The binding site on the bacterial small ribosomal subunit protein uS8 posed a problem of mixed chemistry. Aromatic and aliphatic side chains on its strands and an adjoining helix lay among polar and charged groups, so a binder had to cover nonpolar surface while providing partners for the polar atoms it buried. Binding was never measured, and all structures and outcomes described here were computed predictions.

Target sequence: MVTDPIADYLTRVRNAVMANHRIVEIPSSNMKKEITKILFDKGYILNYKFEDETIPGIIKIALKYHPISKVPAISKLERVSKPGLRRYVGADELPRVLNGLGIAILSTNRGLMTDKEARTLQIGGEVLCYIS

Starting design, a 65-residue minibinder: QIEELERRIRITRAQLREVQAMKAERKANGEDEEEIELDAELEKFLMEYLEDLEKELEEAKKAAQ

This is the structural model for those sequences.
């Protein structure tokens, strides 16, 4: 039993990056799919696909590395809001990660989004994680 | 829906071409066999996903008729 599925997701990605793997497979959920889409849109992963032929389905992520230096596009993944200690912020308290060079992913009443998107919409929410 | 699929196909096709070129260059430079095998793993993923996307696009075009 996984008590924090988002922490598990971040750990699997972190471990795959640290091991220099090209592909990582993660059991799917709607929340994890939305996080994956954000990572792709923000340039942290190369590509992804959802295989929904089984229950649960599988998220396959193609990880992104600099072709010459081999430096991963993902430097850090940090779980913020945890089941034992949730982190909620208002629109005026939205975090900045590395002065805007990274992102925070928030769960809001309008869905999952980045700190920049939440700031534009002037809404707050639960801070799920930081990516840089 | 058709527009987004076409966008994802363009991106994936470009990535596949880049990986194929990189794999060929690494072979020509005599790079480690393990690096070439990792490039091959990524190439396989992109080829398979591109095929899936192209099928989905054809189905979407038929449904729109």
């Amino acid at each position: 039993m996984v008590t924090d599925p988002i922490a598990d997701y971040l750990t699997r990605v972190r471990n795959a990056v640290m091991a220099n793997h090209r592909i990582v497979e993660i059991p799917s959920s709607n929340m994890k799919k939305e996080i994956t889409k954000i990572l792709f849109d923000k340039g942290y992963i190369l590509n992804y696909k959802f295989e929904d032929e089984t229950i649960p389905g599988i998220i396959k992520i193609a990880l992104k590395y600099h072709p010459i230096s081999k430096v991963p596009a993902i430097s850090k993944l940090e779980r913020v809001s945890k089941p034992g200690l949730r982190r909620y912020v208002g629109a005026d308290e939205l975090p900045r990660v590395l002065n805007g060079l990274g992102i925070a992913i928030l769960s809001t009443n309008r869905g999952l989004m980045t700190d920049k998107e939440a700031r534009t919409l002037q809404i707050g929410g639960e801070v799920l994680c930081y990516i840089s | 829906q058709i527009e987004e699929l076409e966008r994802r196909i363009r991106i994936t096709r470009a990535q596949l071409r880049e990986v194929q070129a990189m794999k060929a260059e690494r072979k020509a430079n005599g790079e480690d066999e393990e690096e070439i095998e990792l490039d091959a793993e990524l190439e396989k993923f992109l080829m398979e996903y591109l095929e899936d996307l192209e099928k989905e696009l054809e189905e979407a075009k038929k449904a729109a008729q």

The binder met the site with two helices. The first carried R8, I11, T12 and Q15 toward target F40 and the strand segment from L46 to Y48. The second placed F45 against the target's strands, with acidic residues on either side reaching target R22 and K49. Each round changed the binder and compared the result with the reference, the best design up to that point, initially the starting design.

Round 1 tested Q15V. Binder Q15 had packed on target L46 and hydrogen-bonded to its backbone and to target N47. The predicted result was a large impairment of binding. Valine kept the packing but formed neither hydrogen bond, and binder R8, E41 and F45 each lost some packing. Despite a new salt bridge from binder E31 to target K70, the missing polar group probably loosened the fit.

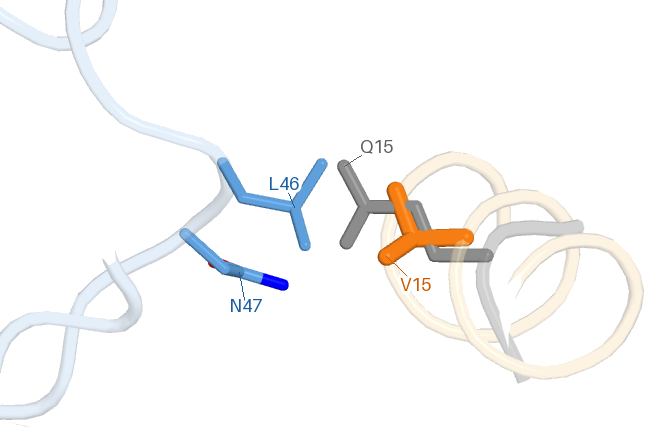
Q15V beside target L46 and N47, with the old side chain gray, the new one orange and target residues blue. Dashes in these pictures mark polar contacts in a single prediction; a bond that most other predictions lack is treated as absent in the text.

Round 2 combined E35R+F45K+D52F. Binder E35 and D52 had formed salt bridges with target R22 and K49, respectively, while F45 had packed on target I23, Y48, K49, K60 and A62. Swapping in these residues was predicted to give a much weaker binder. No reliable pose emerged. Removing both acids and placing a lysine beside target lysines could each have contributed.

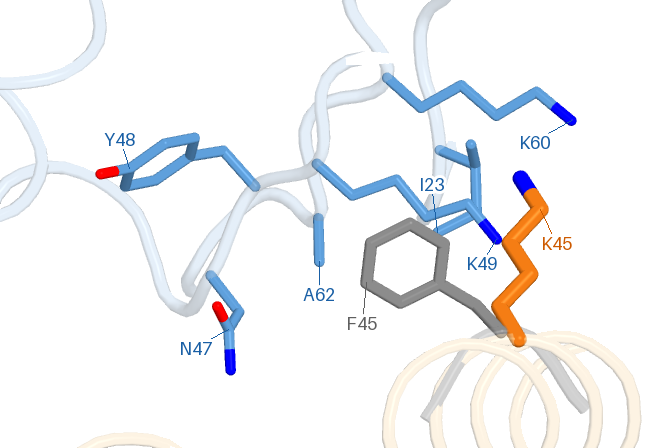
F45K, overlaid on the reference pose, with target I23, N47, Y48, K49, K60 and A62.

Round 3 introduced Q15E+L42A+Y49I. Binder Q15 had contacted target L46 and N47, L42 had packed on target L46, and Y49 had lain along target N47, Y48 and K49. Together the changes left the predicted interaction essentially unaltered. E15 kept the packing and the bond to N47, though not the backbone bond, and I49 covered the same residues as tyrosine. A42 lost contact, but binder L46 now packed on target L46 and N47, perhaps compensating.

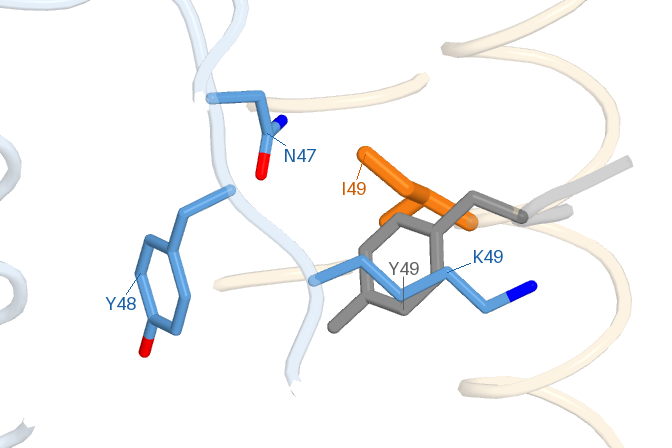
Y49I against target N47, Y48 and K49.

Round 4 tested L46Y, where the binder's leucine had only grazed target N47. Relative to the reference, the modelled interaction became weaker. Tyrosine merely brushed target L46, N47 and A62, while binder Q15 and L42 stopped packing on target L46 and binder D39 lost its salt bridge to target R22. The larger ring apparently disturbed its neighbors without gaining a firm contact.

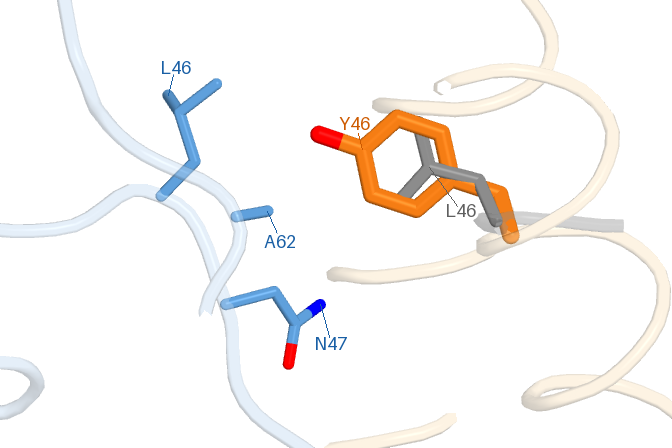
Binder change L46Y near target L46, N47 and A62.

Round 5 applied F45L+L46Y+D52S, replacing the binder's ring on the strands, its leucine near target N47 and its acid paired with target K49. This left a far weaker predicted binder, whose position on the target was uncertain. L46Y had been less damaging alone, suggesting an added cost from the smaller residue at 45, the lost salt bridge, or both.

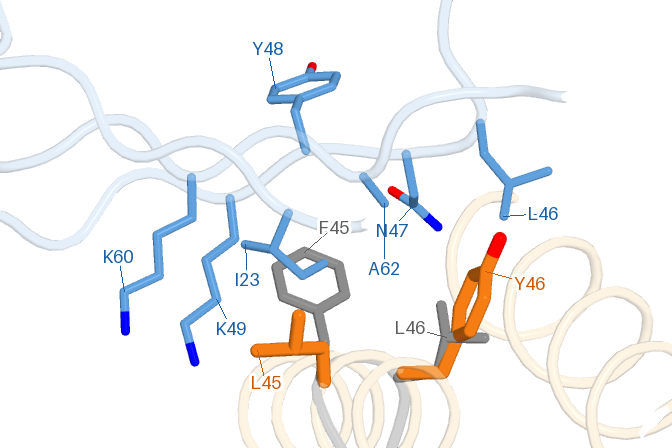
F45L and L46Y, superimposed on the reference pose, with target I23, L46 to K49, K60 and A62.

Round 6 combined R8W+F45N+L46I. Binder R8 had packed on target F40 and Y48 and hydrogen-bonded to N47 and Y48, including the latter's backbone. F45 had covered the strands, and binder L46 had been marginal. Severe impairment of binding followed in the prediction, with no dependable placement. Both helices had lost a broadly connected residue, so the cause could not be isolated.

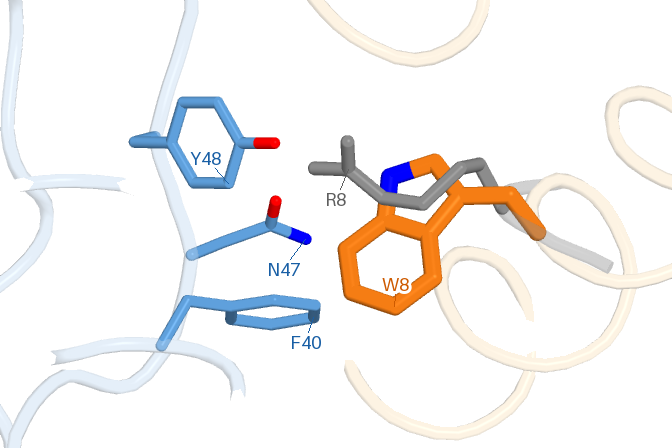
R8W, overlaid on the reference pose, with target F40, N47 and Y48.

Round 7 introduced R8F+L38D+D52N. Binder R8 had engaged target F40, N47 and Y48, L38 had packed on target R22, and D52 had paired with target K49. The substitutions were expected to yield a much weaker binder. The complex was poorly defined even with F45 intact. Phenylalanine could not reproduce arginine's hydrogen bonds, nor asparagine the salt bridge, and either loss may have mattered.

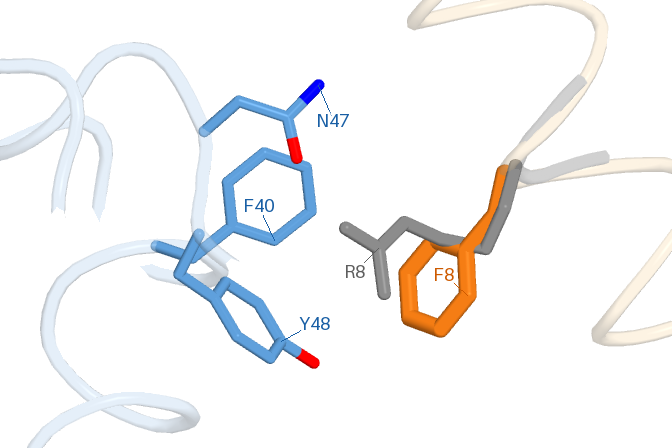
R8F beside target F40, N47 and Y48.

Round 8 tested L38F+E41D+F45S, at binder positions that had packed on target R22, on target I23 and across the strands, respectively. The set sharply weakened the computed interaction, and no credible binding arrangement remained. Serine would have left much of the ring's nonpolar footprint uncovered, although the other changes could have shared responsibility.

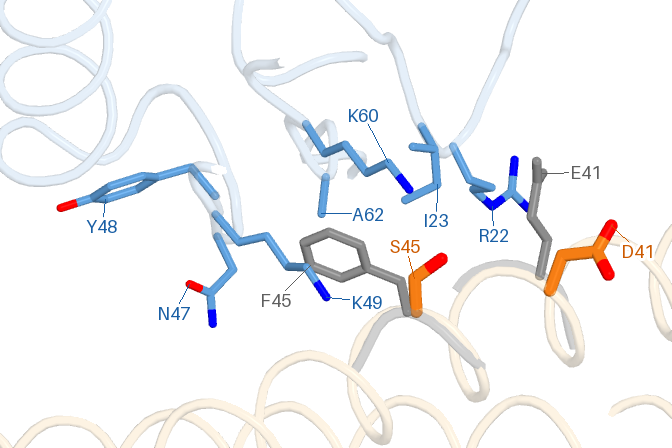
F45S and E41D, placed on the reference pose, with target R22, I23, N47 to K49, K60 and A62.

Round 9 applied R8K+E48K+Y49P. Binder R8 had reached target F40, N47 and Y48, E48 had skimmed target K49, and Y49 had packed along target N47 to K49. Compared with the reference, the predicted interaction was far weaker. No pose could be assigned with confidence. Proline probably distorted the second helix, and the new lysine at 48 may have repelled target K49, obscuring any effect of R8K.

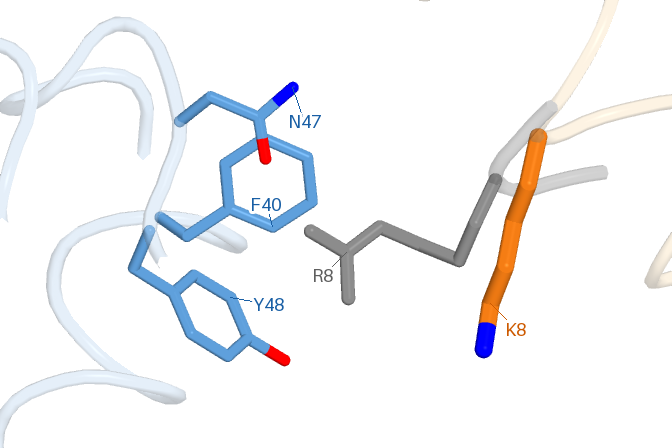
R8K next to target F40, N47 and Y48.

Round 10 combined R26F+L38D+E41Q. Binder R26 had hydrogen-bonded to the backbone of target P67 while sitting near the like charges of target R22 and K70. L38 and E41 had packed on target R22 and I23, respectively. The result was a weaker binder in the model. D38 and Q41 kept their packing, but F26 made no lasting contact and binder E35 lost its salt bridge to R22. These losses may have outweighed any relief of repulsion.

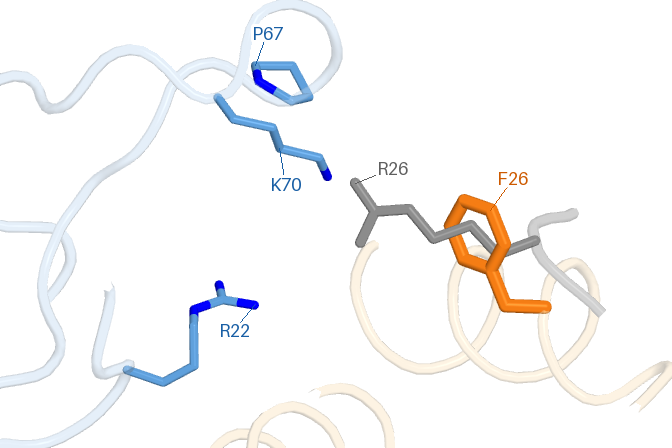
R26F near target R22, P67 and K70.

Round 11 introduced R7K+L42F+F45V. Binder R7 had lightly touched target F40 and D41, L42 had rested on target L46, and F45 had spanned the strands. A large impairment of binding was predicted, without a trustworthy pose. Valine probably lacked the reach of phenylalanine, and a ring added one turn away did not rescue the combination.

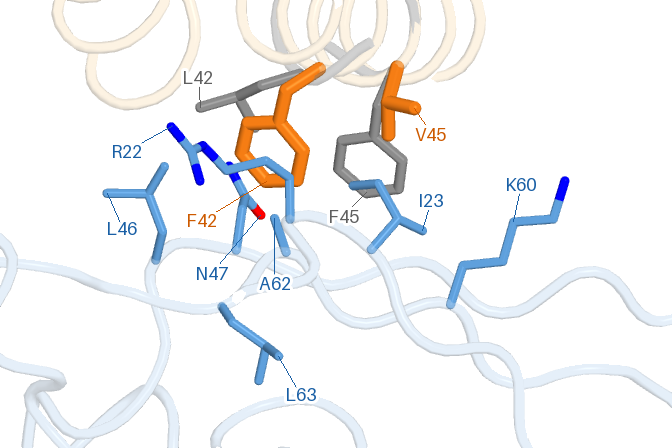
L42F and F45V, overlaid on the reference pose, with target R22, I23, L46, N47, K60, A62 and L63.

Round 12 tested Q15F, replacing the binder amide that had hydrogen-bonded to target N47 and the backbone of target L46. This swap alone produced a much weaker predicted binder, which could not be placed reliably. With Q15V, it showed that both a small and a large nonpolar residue were poorly tolerated, pointing to a need for hydrogen bonding here.

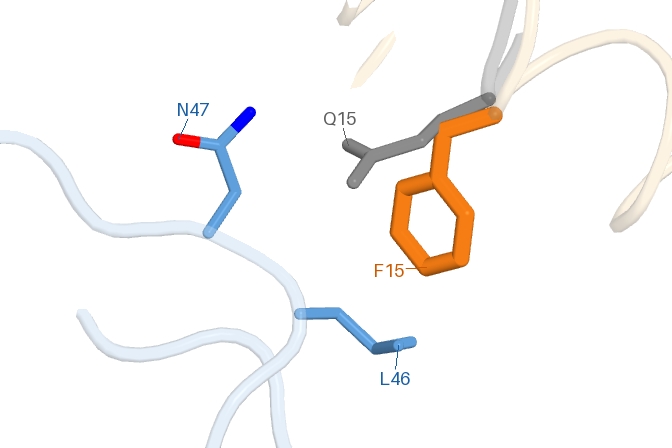
Q15F beside target L46 and N47.

Round 13 applied R7K+L38E+E48D. Binder L38 had packed on target R22, whereas R7 had only brushed target F40 and D41, and E48 target K49. The changes left the modelled interaction about as it was. E38 packed on target H21 and R22 and hydrogen-bonded to H21 and the R22 backbone, but binder E35 lost its salt bridge, so gains and losses may have cancelled. K7 made no persistent contact, and D48 remained marginal.

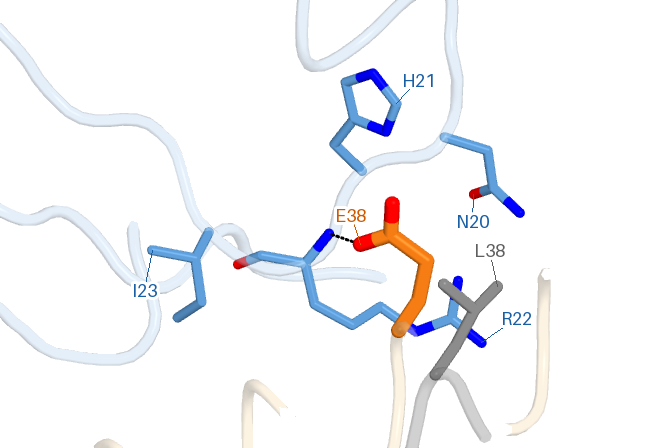
L38E with target N20, H21, R22 and I23.

Round 14 tested D52E, at the binder aspartate that had formed a salt bridge with target K49. Relative to the reference, the predicted interaction became stronger. Glutamate kept the bridge while approaching the like charge of target E51. The extra methylene may have allowed better pairing geometry, though the contacts alone did not explain the gain. This variant became the reference.

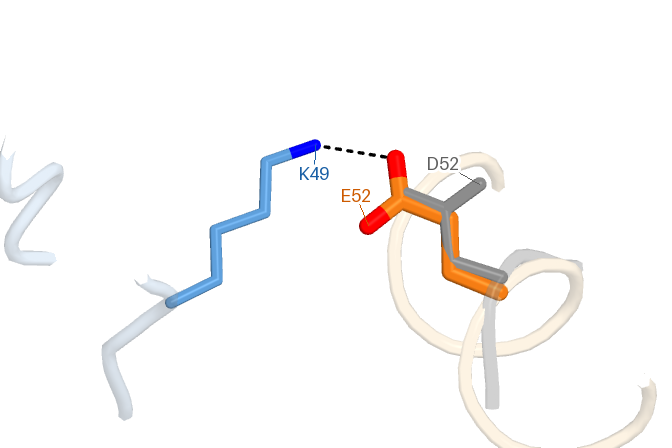
D52E beside target K49.

Round 15 combined R7I+R8K+F45M. Binder R7 had been peripheral, near target F40 and D41, while R8 had engaged target F40, N47 and Y48 and F45 had covered the strands. These changes left a far weaker predicted binder, with no well-defined pose. Preserving charge at 8 and nonpolar character at 45 was insufficient in this combination, possibly because the flat shapes of the original groups mattered.

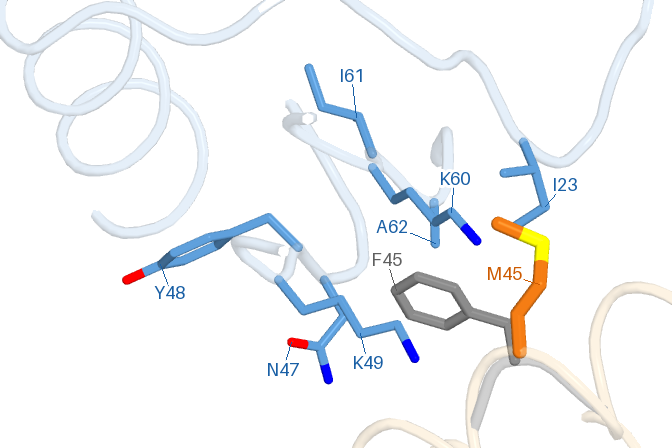
F45M, superimposed on the reference pose, with target I23, N47 to K49 and K60 to A62.

Round 16 introduced Q15N+R26H+E35D. Binder Q15 had bonded to target N47 and the L46 backbone. R26 had lain near target R22 and K70, both of which had formed salt bridges with binder E35. The prediction showed no net effect on binding. N15 retained the packing on target L46 and the bond to N47, suggesting that the backbone bond was dispensable. H26 hydrogen-bonded to K70, perhaps offsetting D35 pairing only with R22. The reference was retained.

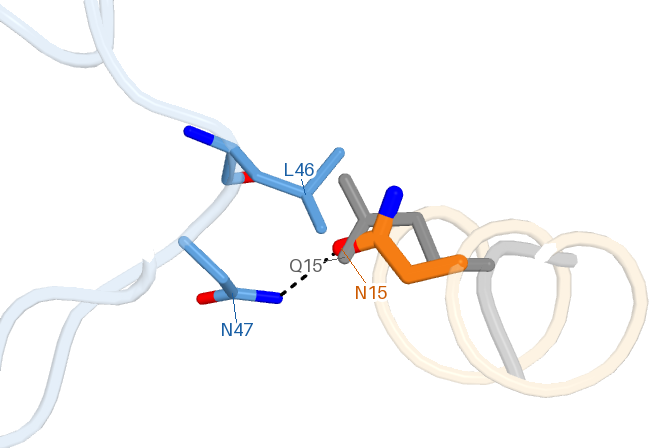
Q15N beside target L46 and N47.

Round 17 applied R8Y+L38D+F45Y. Binder R8 had contacted target F40, N47 and Y48, L38 had lain on target R22, and F45 had packed on the strands. The new residues were expected to make a much weaker binder, and the pose became uncertain. L38D had been compatible with a defined pose in round 10, so one or both tyrosines may have fitted poorly.

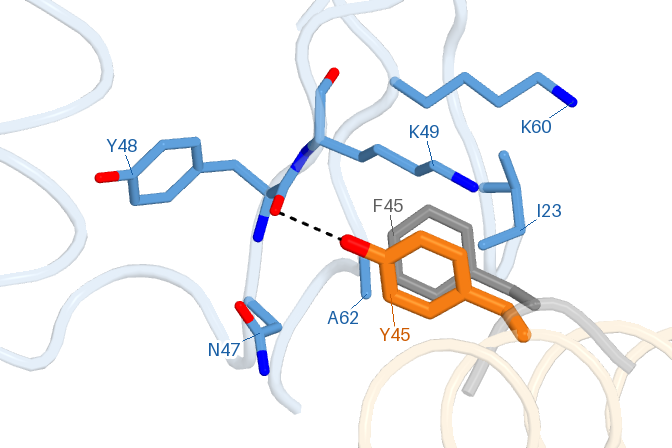
F45Y with target I23, N47, Y48, K49, K60 and A62.

Round 18 combined R8H+Q15N+Y49V. Binder R8 had packed on target F40 and Y48 and bonded to N47 and Y48, Q15 had contacted target L46 and N47, and Y49 had covered target N47 to K49. Together the changes strengthened the predicted interaction. H8 kept both packing partners and the bond to N47, N15 still packed on target L46 and bonded to N47, and V49 packed only on K49. Binder L46 gained packing on N47, while binder E41 lost target I23. Smaller side chains may have fitted better, but the contacts did not clearly explain the gain and no single change could be credited. This variant became the reference.

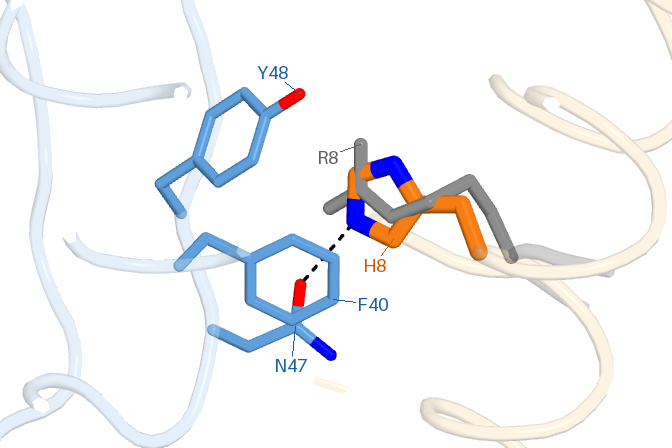
R8H beside target F40, N47 and Y48.

The best design overall carried R8H+Q15N+Y49V+D52E. It had a confidently modelled interface and was predicted to bind better than the starting design.

Final sequence: QIEELERHIRITRANLREVQAMKAERKANGEDEEEIELDAELEKFLMEVLEELEKELEEAKKAAQ

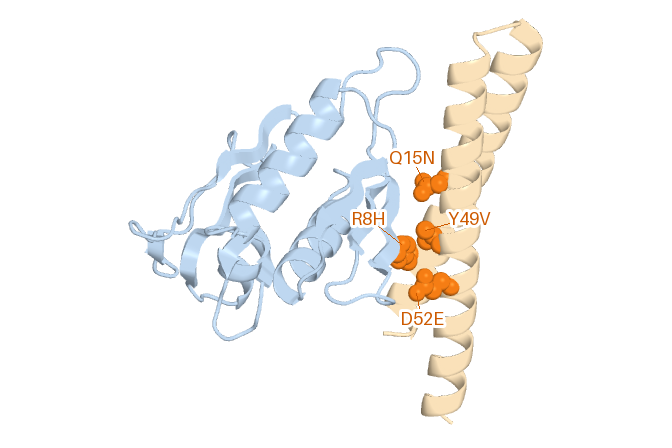
The final complex, with the target pale blue, the binder pale orange and side chains differing from the start as orange spheres.

For this target, the predictions favored phenylalanine at binder position 45, packed on target I23, Y48, K49, K60 and A62. Every variant replacing it fared far worse, although it was never changed alone. They also favored polar partners around target N47, supplied by binder positions 8, 12 and 15. Position 15 accepted glutamine, asparagine or glutamate, but not valine or phenylalanine. Position 8 suited arginine or histidine, which could hydrogen-bond while packing beside binder I11 on target F40. Lysine and larger aromatics there appeared only in poorly performing combinations.

At the edges, the predictions favored acids at binder 35 and 39 facing target R22, and glutamate over aspartate at 52, although that salt bridge to target K49 was not evident in the final model. Position 49 tolerated smaller branched side chains, and 38 tolerated glutamate. The choices to avoid were nonpolar residues at 15, tyrosine at binder 46 and, on less direct evidence, replacement of F45 or a proline within the second helix.